Biochemist: The target is a GGDEF domain-containing protein from Escherichia: MKLKYSDYLASHDFLTNTYNRGGFLNAFKTILKNNNNNSICVLMLDIDHFKKINDQHGHHTGDIVISTVTKIIAKTIRRRDLFGRLGGEEFAVVFNGLSLAQIPSISERIRRNIEIKTQNLTVKYGVKKVTISIGGFVANSNKFTPSEMLINADKALYEAKRTGRNKVVIYTSD

The starting design is a 79-residue minibinder: GKEALKKEFKEAIEKFYNEAQKLNQDLIDGGMDEDDAQAEAEHAFFNSVEEKKVELVEKGLTGKEAFEVFMKTMEELQQ

Co-folded model of the target and the binder:
Amino acid sequence: MKLKYSDYLASHDFLTNTYNRGGFLNAFKTILKNNNNNSICVLMLDIDHFKKINDQHGHHTGDIVISTVTKIIAKTIRRRDLFGRLGGEEFAVVFNGLSLAQIPSISERIRRNIEIKTQNLTVKYGVKKVTISIGGFVANSNKFTPSEMLINADKALYEAKRTGRNKVVIYTSD
Amino acid sequence: GKEALKKEFKEAIEKFYNEAQKLNQDLIDGGMDEDDAQAEAEHAFFNSVEEKKVELVEKGLTGKEAFEVFMKTMEELQQ
């Protein structure tokens, strides 16, 4: 068997083993195309003050923070949920088939798990409390493209950051 | 040192590569479609590589160094 690692690296982030931006967008497009009128939610997540962590502790410590946050998100969401790293400290998740009541609950669980479970980084690396801000958008998939959903989730993320960080803001269509 | 971490990563990748080859063949021998068997073996390989990479990054290997070791090792394995 010849492993297709070049194709894998074209769609995945090597540090975190999540989808990269291109792979995430392609998988998201497939989810929306195949959806049978389930509600679809996209989250945009951003590590609060990540540049400060790199500036104070160096990029090696930044990689550790990214890897730790990735693990916590992955253990909090379901294996079937779409998960990607879109940029340096920026992540995205797509939920397919969760109820509107479940979406705020799992989003808050992600935020809380990051806040609580990254406290071990202080002991090992001297990193202060790591938190994330989360913006989400819930829509009927038949109404929106992946890009449109991400734009709306990004607006929610901006509001989370503007109003204090370390919080979840969810917008819904309609 | 860092050269010891790079060597440890290389050896782990070689081990996971061999395990993925065996898994692929075992799945085919068990009646799985060849494309599905390859997808399953690749998934197992990359998950194992990621897990080891995280361990070594915690010990001081940088993400860039890990990527370079991975690419070189895969080139050697699949010449």
């Amino acid at each position: 068997m010849k492993l297709k690692y070049s194709d894998y690296l074209a769609s995945h982030d090597f540090l975190t083993n999540t989808y990269n931006r291109g792979g995430f967008l392609n998988a998201f497009k497939t989810i929306l195309k195949n959806n049978n009128n389930n509600s679809i939610c996209v989250l945009m997540l951003d590590i609060d003050h990540f540049k400060k962590i790199n500036d104070q502790h160096g990029h090696h410590t930044g990689d550790i923070v990214i890897s730790t946050v990735t693990k916590i998100i992955a253990k909090t969401i379901r294996r079937r949920d779409l998960f990607g790293r879109l940029g340096g400290e920026e992540f995205a998740v797509v939920f397919n088939g969760l109820s509107l009541a479940q979406i705020p609950s799992i989003s808050e669980r992600i935020r809380r798990n990051i806040e609580i479970k990254t406290q071990n980084l202080t002991v090992k690396y001297g990193v202060k409390k790591v938190t994330i801000s989360i913006g989400g958008f819930v829509a009927n998939s038949n109404k929106f493209t992946p890009s449109e959903m991400l734009i709306n989730a990004d607006k929610a993320l901006y509001e989370a950051k503007r109003t204090g960080r370390n919080k979840v803001v969810i917008y819904t269509s309609d | 040192g860092k050269e010891a971490l790079k060597k440890e990563f290389k050896e782990a990748i070689e081990k996971f590569y061999n395990e993925a080859q065996k898994l692929n063949q075992d799945l085919i021998d068990g009646g799985m479609d060849e494309d599905d068997a390859q997808a399953e073996a690749e998934h197992a390989f990359f998950n194992s590589v990621e897990e080891k990479k995280v361990e070594l990054v915690e010990k001081g290997l940088t993400g860039k160094e890990a990527f370079e070791v991975f690419m070189k090792t895969m080139e050697e394995l699949q010449q």

Where do they meet?

Structural biologist: The site includes the target's N-terminal loop, M1 to K4, the helical Y5, Y8 and L9, and a loop from F14 to N17, with H60 and D63 nearby. Every structure and outcome here is computed, and nothing is measured.

Biochemist: What does N to L at position 24 do?

Structural biologist: It is predicted to be neutral, so the starting design remains the parent. Either side chain, on helix 1, rests against the target's M1. Nearby, the binder's Q21 gains contacts with target K2 and L3, while its Q38 lets go of M1 and K2.

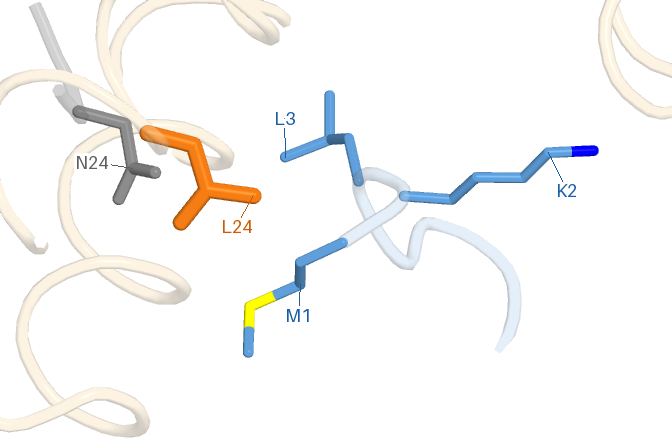
N to L at position 24, with the old side chain gray, the new one orange, and target M1, K2 and L3 blue. In every panel, a dashed line is a polar contact in that particular model; the description keeps to bonds found in a majority of the models.

Biochemist: And F to V at position 46?

Structural biologist: That variant is a poorer predicted binder. The phenylalanine on helix 2 lies against the target's Y5 and Y8. Valine may be too small to replace that aromatic packing, but the variant has no reliable modelled placement to inspect.

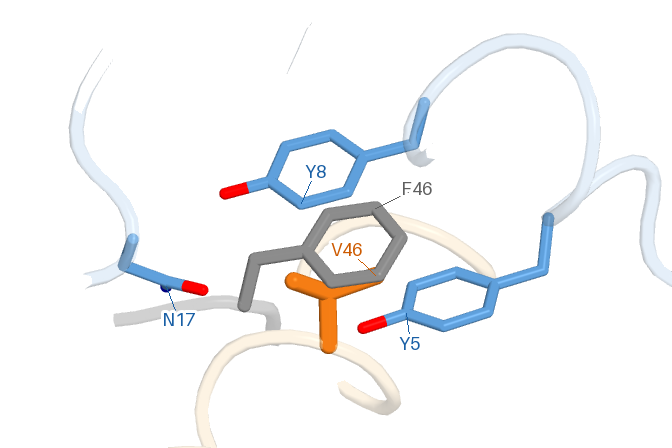
F to V at position 46, with target Y5, Y8 and N17.

Biochemist: How about G to L at position 63?

Structural biologist: The mutation is predicted to improve binding and enters the parent. Glycine, on helix 3, offers only a backbone hydrogen bond to the target's D63. Leucine instead meets target F14 and L15, probably helping to bury those hydrophobic side chains.

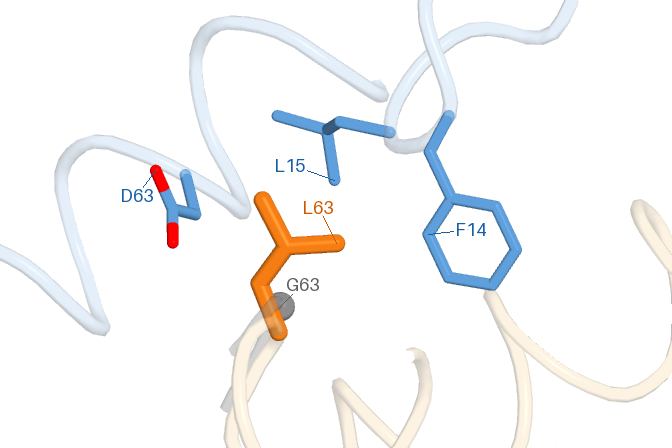
G to L at position 63, with target F14, L15 and D63.

Biochemist: What about F to I at position 46 with F to L at position 70?

Structural biologist: The pair is far inferior by the score and is dropped. In the parent, these two rings cover the target's Y5, Y8, L9 and F14. Smaller aliphatic groups may fill that space poorly, though the variant cannot be placed with confidence and neither mutation's share is clear.

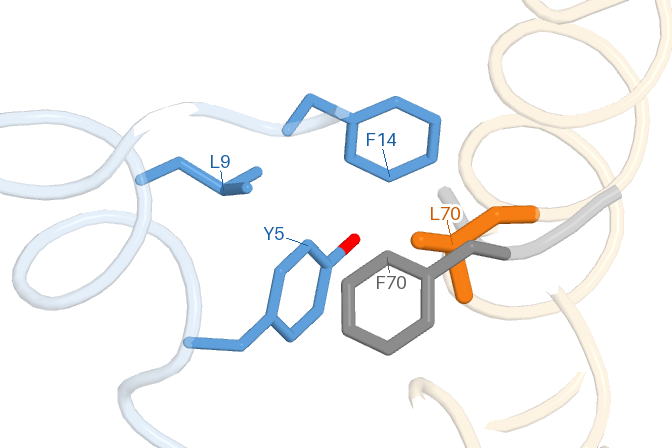
F to L at position 70, with target Y5, L9 and F14.

Biochemist: And N to L at position 24 with E to V at position 42?

Structural biologist: This is a far better predicted binder and becomes the parent. On helix 2, glutamate touches target L3 and hydrogen-bonds to the K4 backbone, whereas valine nestles against L3, Y5 and Y8. The binder's L24 reaches target L3 as well as M1. A nonpolar group plausibly suits this patch better than a charge. The earlier neutral result at 24 hints that valine matters more, but the two may cooperate.

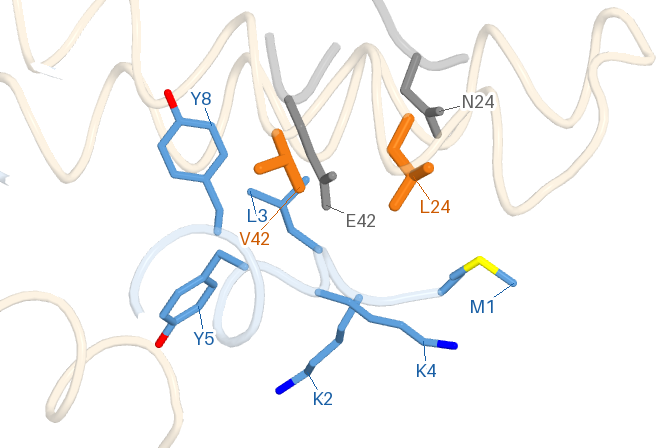
E to V at position 42 and N to L at position 24, with target M1 to Y5 and Y8.

Biochemist: What happens with Y to R at position 17?

Structural biologist: It is predicted to impair binding, so tyrosine stays. Its ring, on helix 1, leans on the target's L3, which arginine only grazes. The binder's F45 also loses L3, suggesting that a flexible, charged side chain loosens the hydrophobic cluster around that leucine.

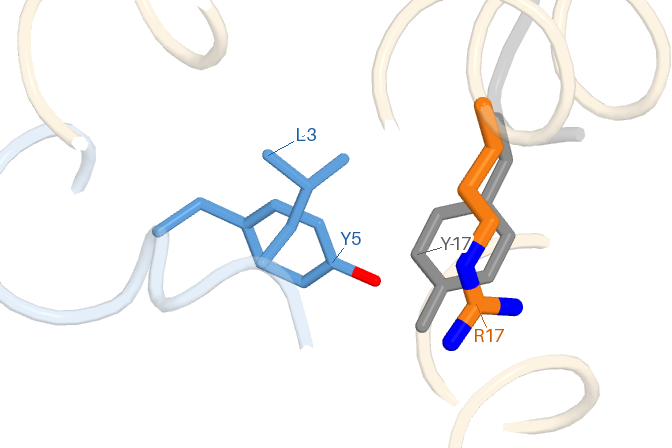
Y to R at position 17, with target L3 and Y5.

Biochemist: And F to L at position 67?

Structural biologist: The score is about level, and the parent is unchanged. Both side chains reach from helix 3 to the target's F14, so this contact apparently does not require a ring.

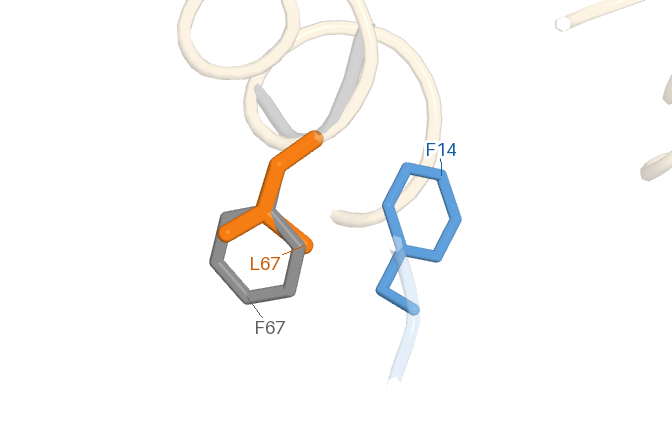
F to L at position 67, with target F14.

Biochemist: How does E to H at position 50 fare?

Structural biologist: It is predicted to be strongly beneficial and is carried forward. Glutamate on helix 2 touches the target's N17, while histidine lies against both T16 and N17. A polar, largely uncharged ring may fit this loop better. Some contacts elsewhere disappear, so the size of the gain is not fully explained.

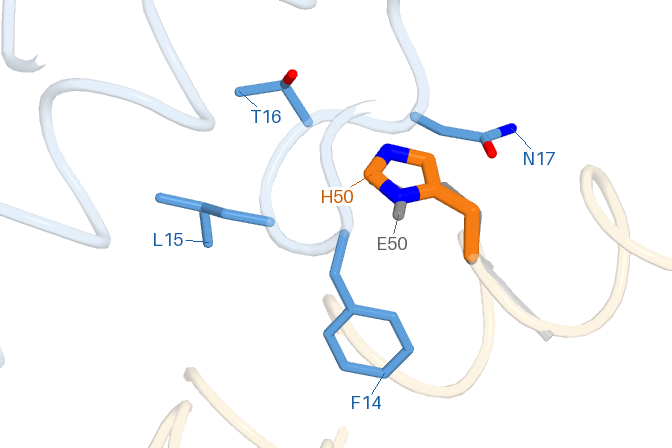
E to H at position 50, with target F14, L15, T16 and N17.

Biochemist: What about F to W at position 45 with L to M at position 63?

Structural biologist: Together they are predicted to be deleterious, and neither is kept. Tryptophan on helix 2 retains the target's L3 and adds Y5. Methionine holds target F14 and L15 but loses D63, which leucine touches in this parent. Either the larger ring or the more flexible chain could be responsible.

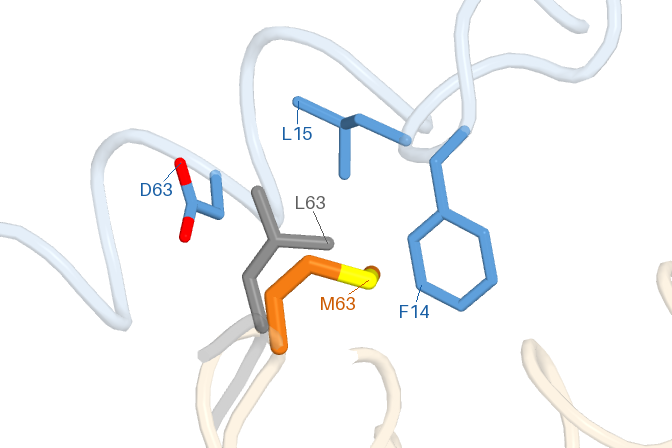
L to M at position 63, with target F14, L15 and D63.

Biochemist: And V to M at position 57?

Structural biologist: That variant is superior by the score and takes over as parent. This helix 2 residue keeps its backbone hydrogen bond to the target's H60, and methionine also reaches target L15. A longer side chain that is more comfortable in a helix than valine may be what helps.

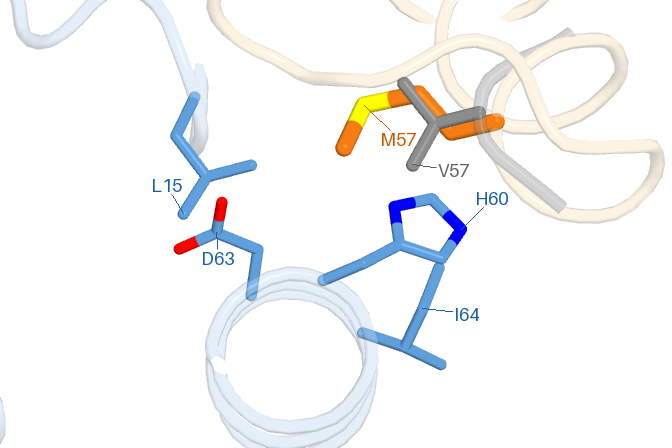
V to M at position 57, with target L15, H60, D63 and I64.

Biochemist: What comes of F to D at position 46 with L to I at position 63?

Structural biologist: The result is a poorer predicted binder, so the parent stands. Aspartate hydrogen-bonds to the target's Y5, Y8 and N17, but gives up the ring's packing against Y5 and L9. Isoleucine keeps target F14 and L15 and loses D63. The new bonds may not repay the cost of burying a charge.

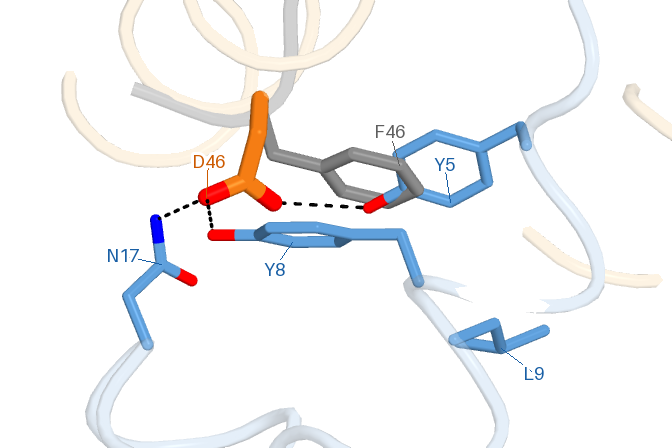
F to D at position 46, with target Y5, Y8, L9 and N17.

Biochemist: And L to I at position 63 alone?

Structural biologist: It is predicted to be neutral, and leucine is retained. Isoleucine again covers the target's F14 and L15 without D63, so that last contact seems dispensable. This points to aspartate as the liability in the previous pair.

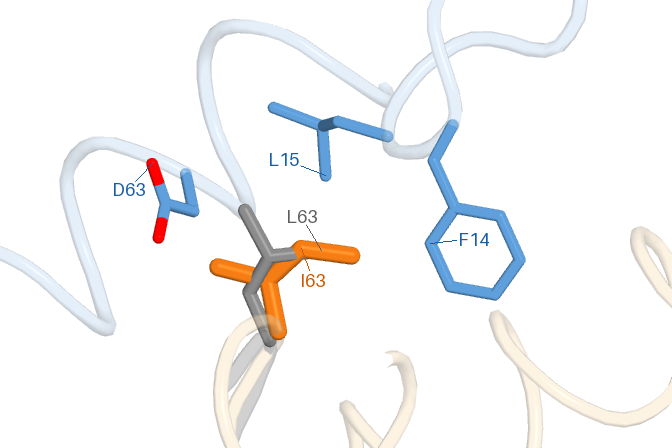
L to I at position 63, with target F14, L15 and D63.

Biochemist: What does Q to M at position 21 do?

Structural biologist: Predicted binding hardly changes, so glutamine stays. From helix 1 it hydrogen-bonds to the target backbone at M1 and L3 and touches K2. Methionine lies along all three, perhaps trading those bonds for packing of similar worth.

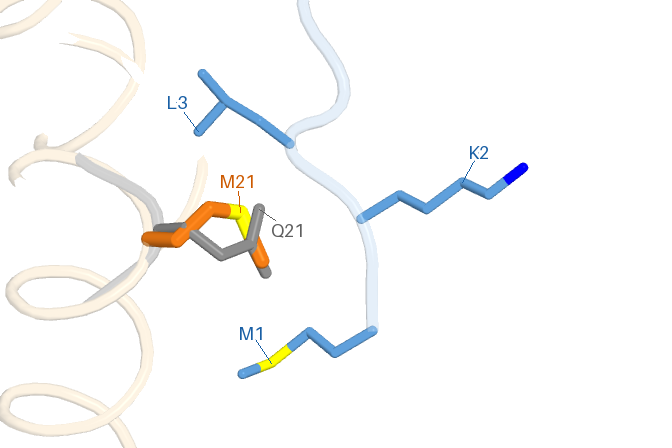
Q to M at position 21, with target M1, K2 and L3.

Biochemist: How about Q to W at position 78?

Structural biologist: It is comparable by the score and is not adopted. Glutamine, near the end of helix 3, touches the target's Y5. Tryptophan makes only a backbone hydrogen bond to target K2, so its large ring appears to go unused.

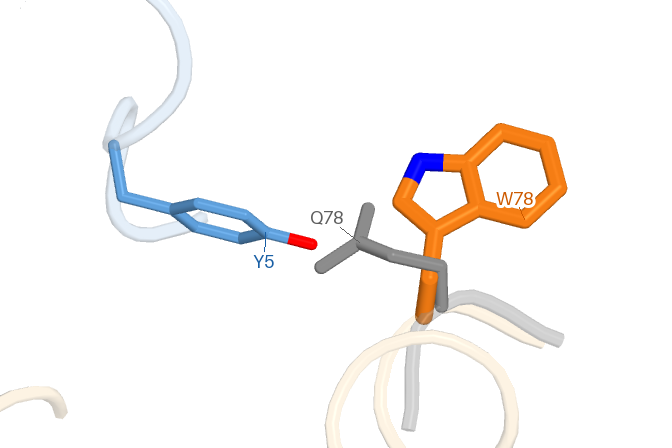
Q to W at position 78, with target Y5.

Biochemist: And M to L at position 57?

Structural biologist: This mutation is predicted to be neutral, leaving methionine in place. Leucine keeps the backbone bond to the target's H60 but misses L15. Touching L15 is therefore unlikely to be the whole reason methionine outranks valine.

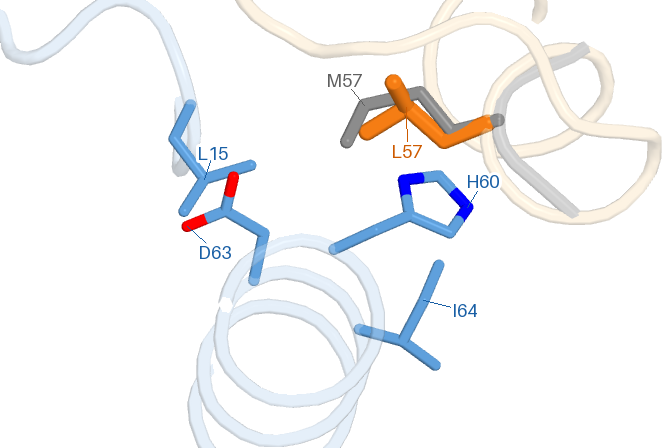
M to L at position 57, with target L15, H60, D63 and I64.

Biochemist: What about V to D at position 42 with H to F at position 43?

Structural biologist: The combination is predicted to impair binding and is set aside. Valine sits against the target's L3, Y5 and Y8, whereas aspartate merely brushes L3 and K4. Next along helix 2, histidine touches target Y8, while phenylalanine meets R79 instead. A charge facing the hydrophobic patch is a plausible cause, but the two effects are not separated.

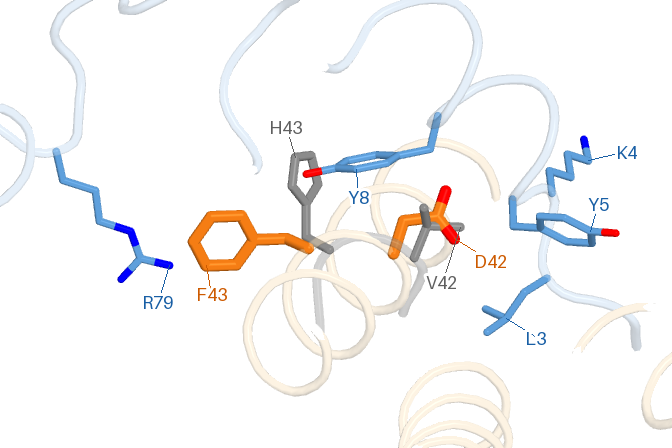
V to D at position 42 and H to F at position 43, with target L3, K4, Y5, Y8 and R79.

Biochemist: Which design ranks highest overall?

Structural biologist: The current parent: GKEALKKEFKEAIEKFYNEAQKLLQDLIDGGMDEDDAQAEAVHAFFNSVHEKKVELMEKGLTLKEAFEVFMKTMEELQQ

It carries N to L at position 24, E to V at position 42, E to H at position 50, V to M at position 57 and G to L at position 63. It is a far better predicted binder than the start, with a confidently modelled interface.

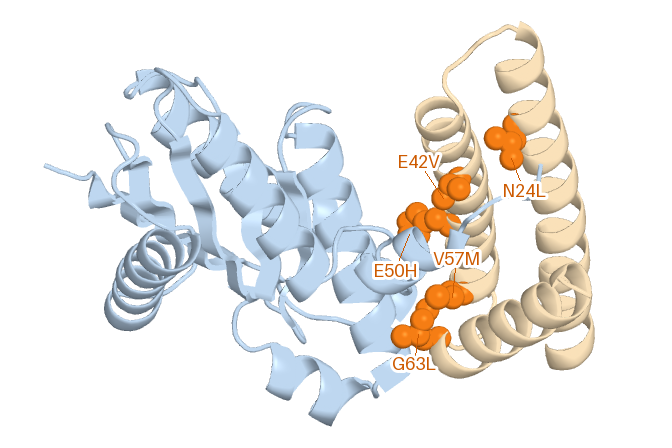
The whole final complex, with the target pale blue, the binder pale orange and side chains that differ from the start as orange spheres.

Biochemist: So what does this target want from a binder?

Structural biologist: The predictions favor hydrophobic cover on two patches. Around the target's L3, Y5, Y8 and L9, they prefer the binder's aromatic Y17 and F46, along with V42 and L24 as a pair. Binder F45 and F70 also line this surface, though neither is varied alone. Around target F14 and L15, they favor leucine or isoleucine at binder position 63, methionine or leucine at 57, and phenylalanine or leucine at 67. Beside target T16 and N17, histidine is much preferred to glutamate at 50.

Binder positions 21 and 78 tolerate the replacements tried. The predictions argue against shrinking the binder's F46 and against placing charge on the first patch, as with arginine at 17, probably aspartate at 46 and possibly aspartate at 42.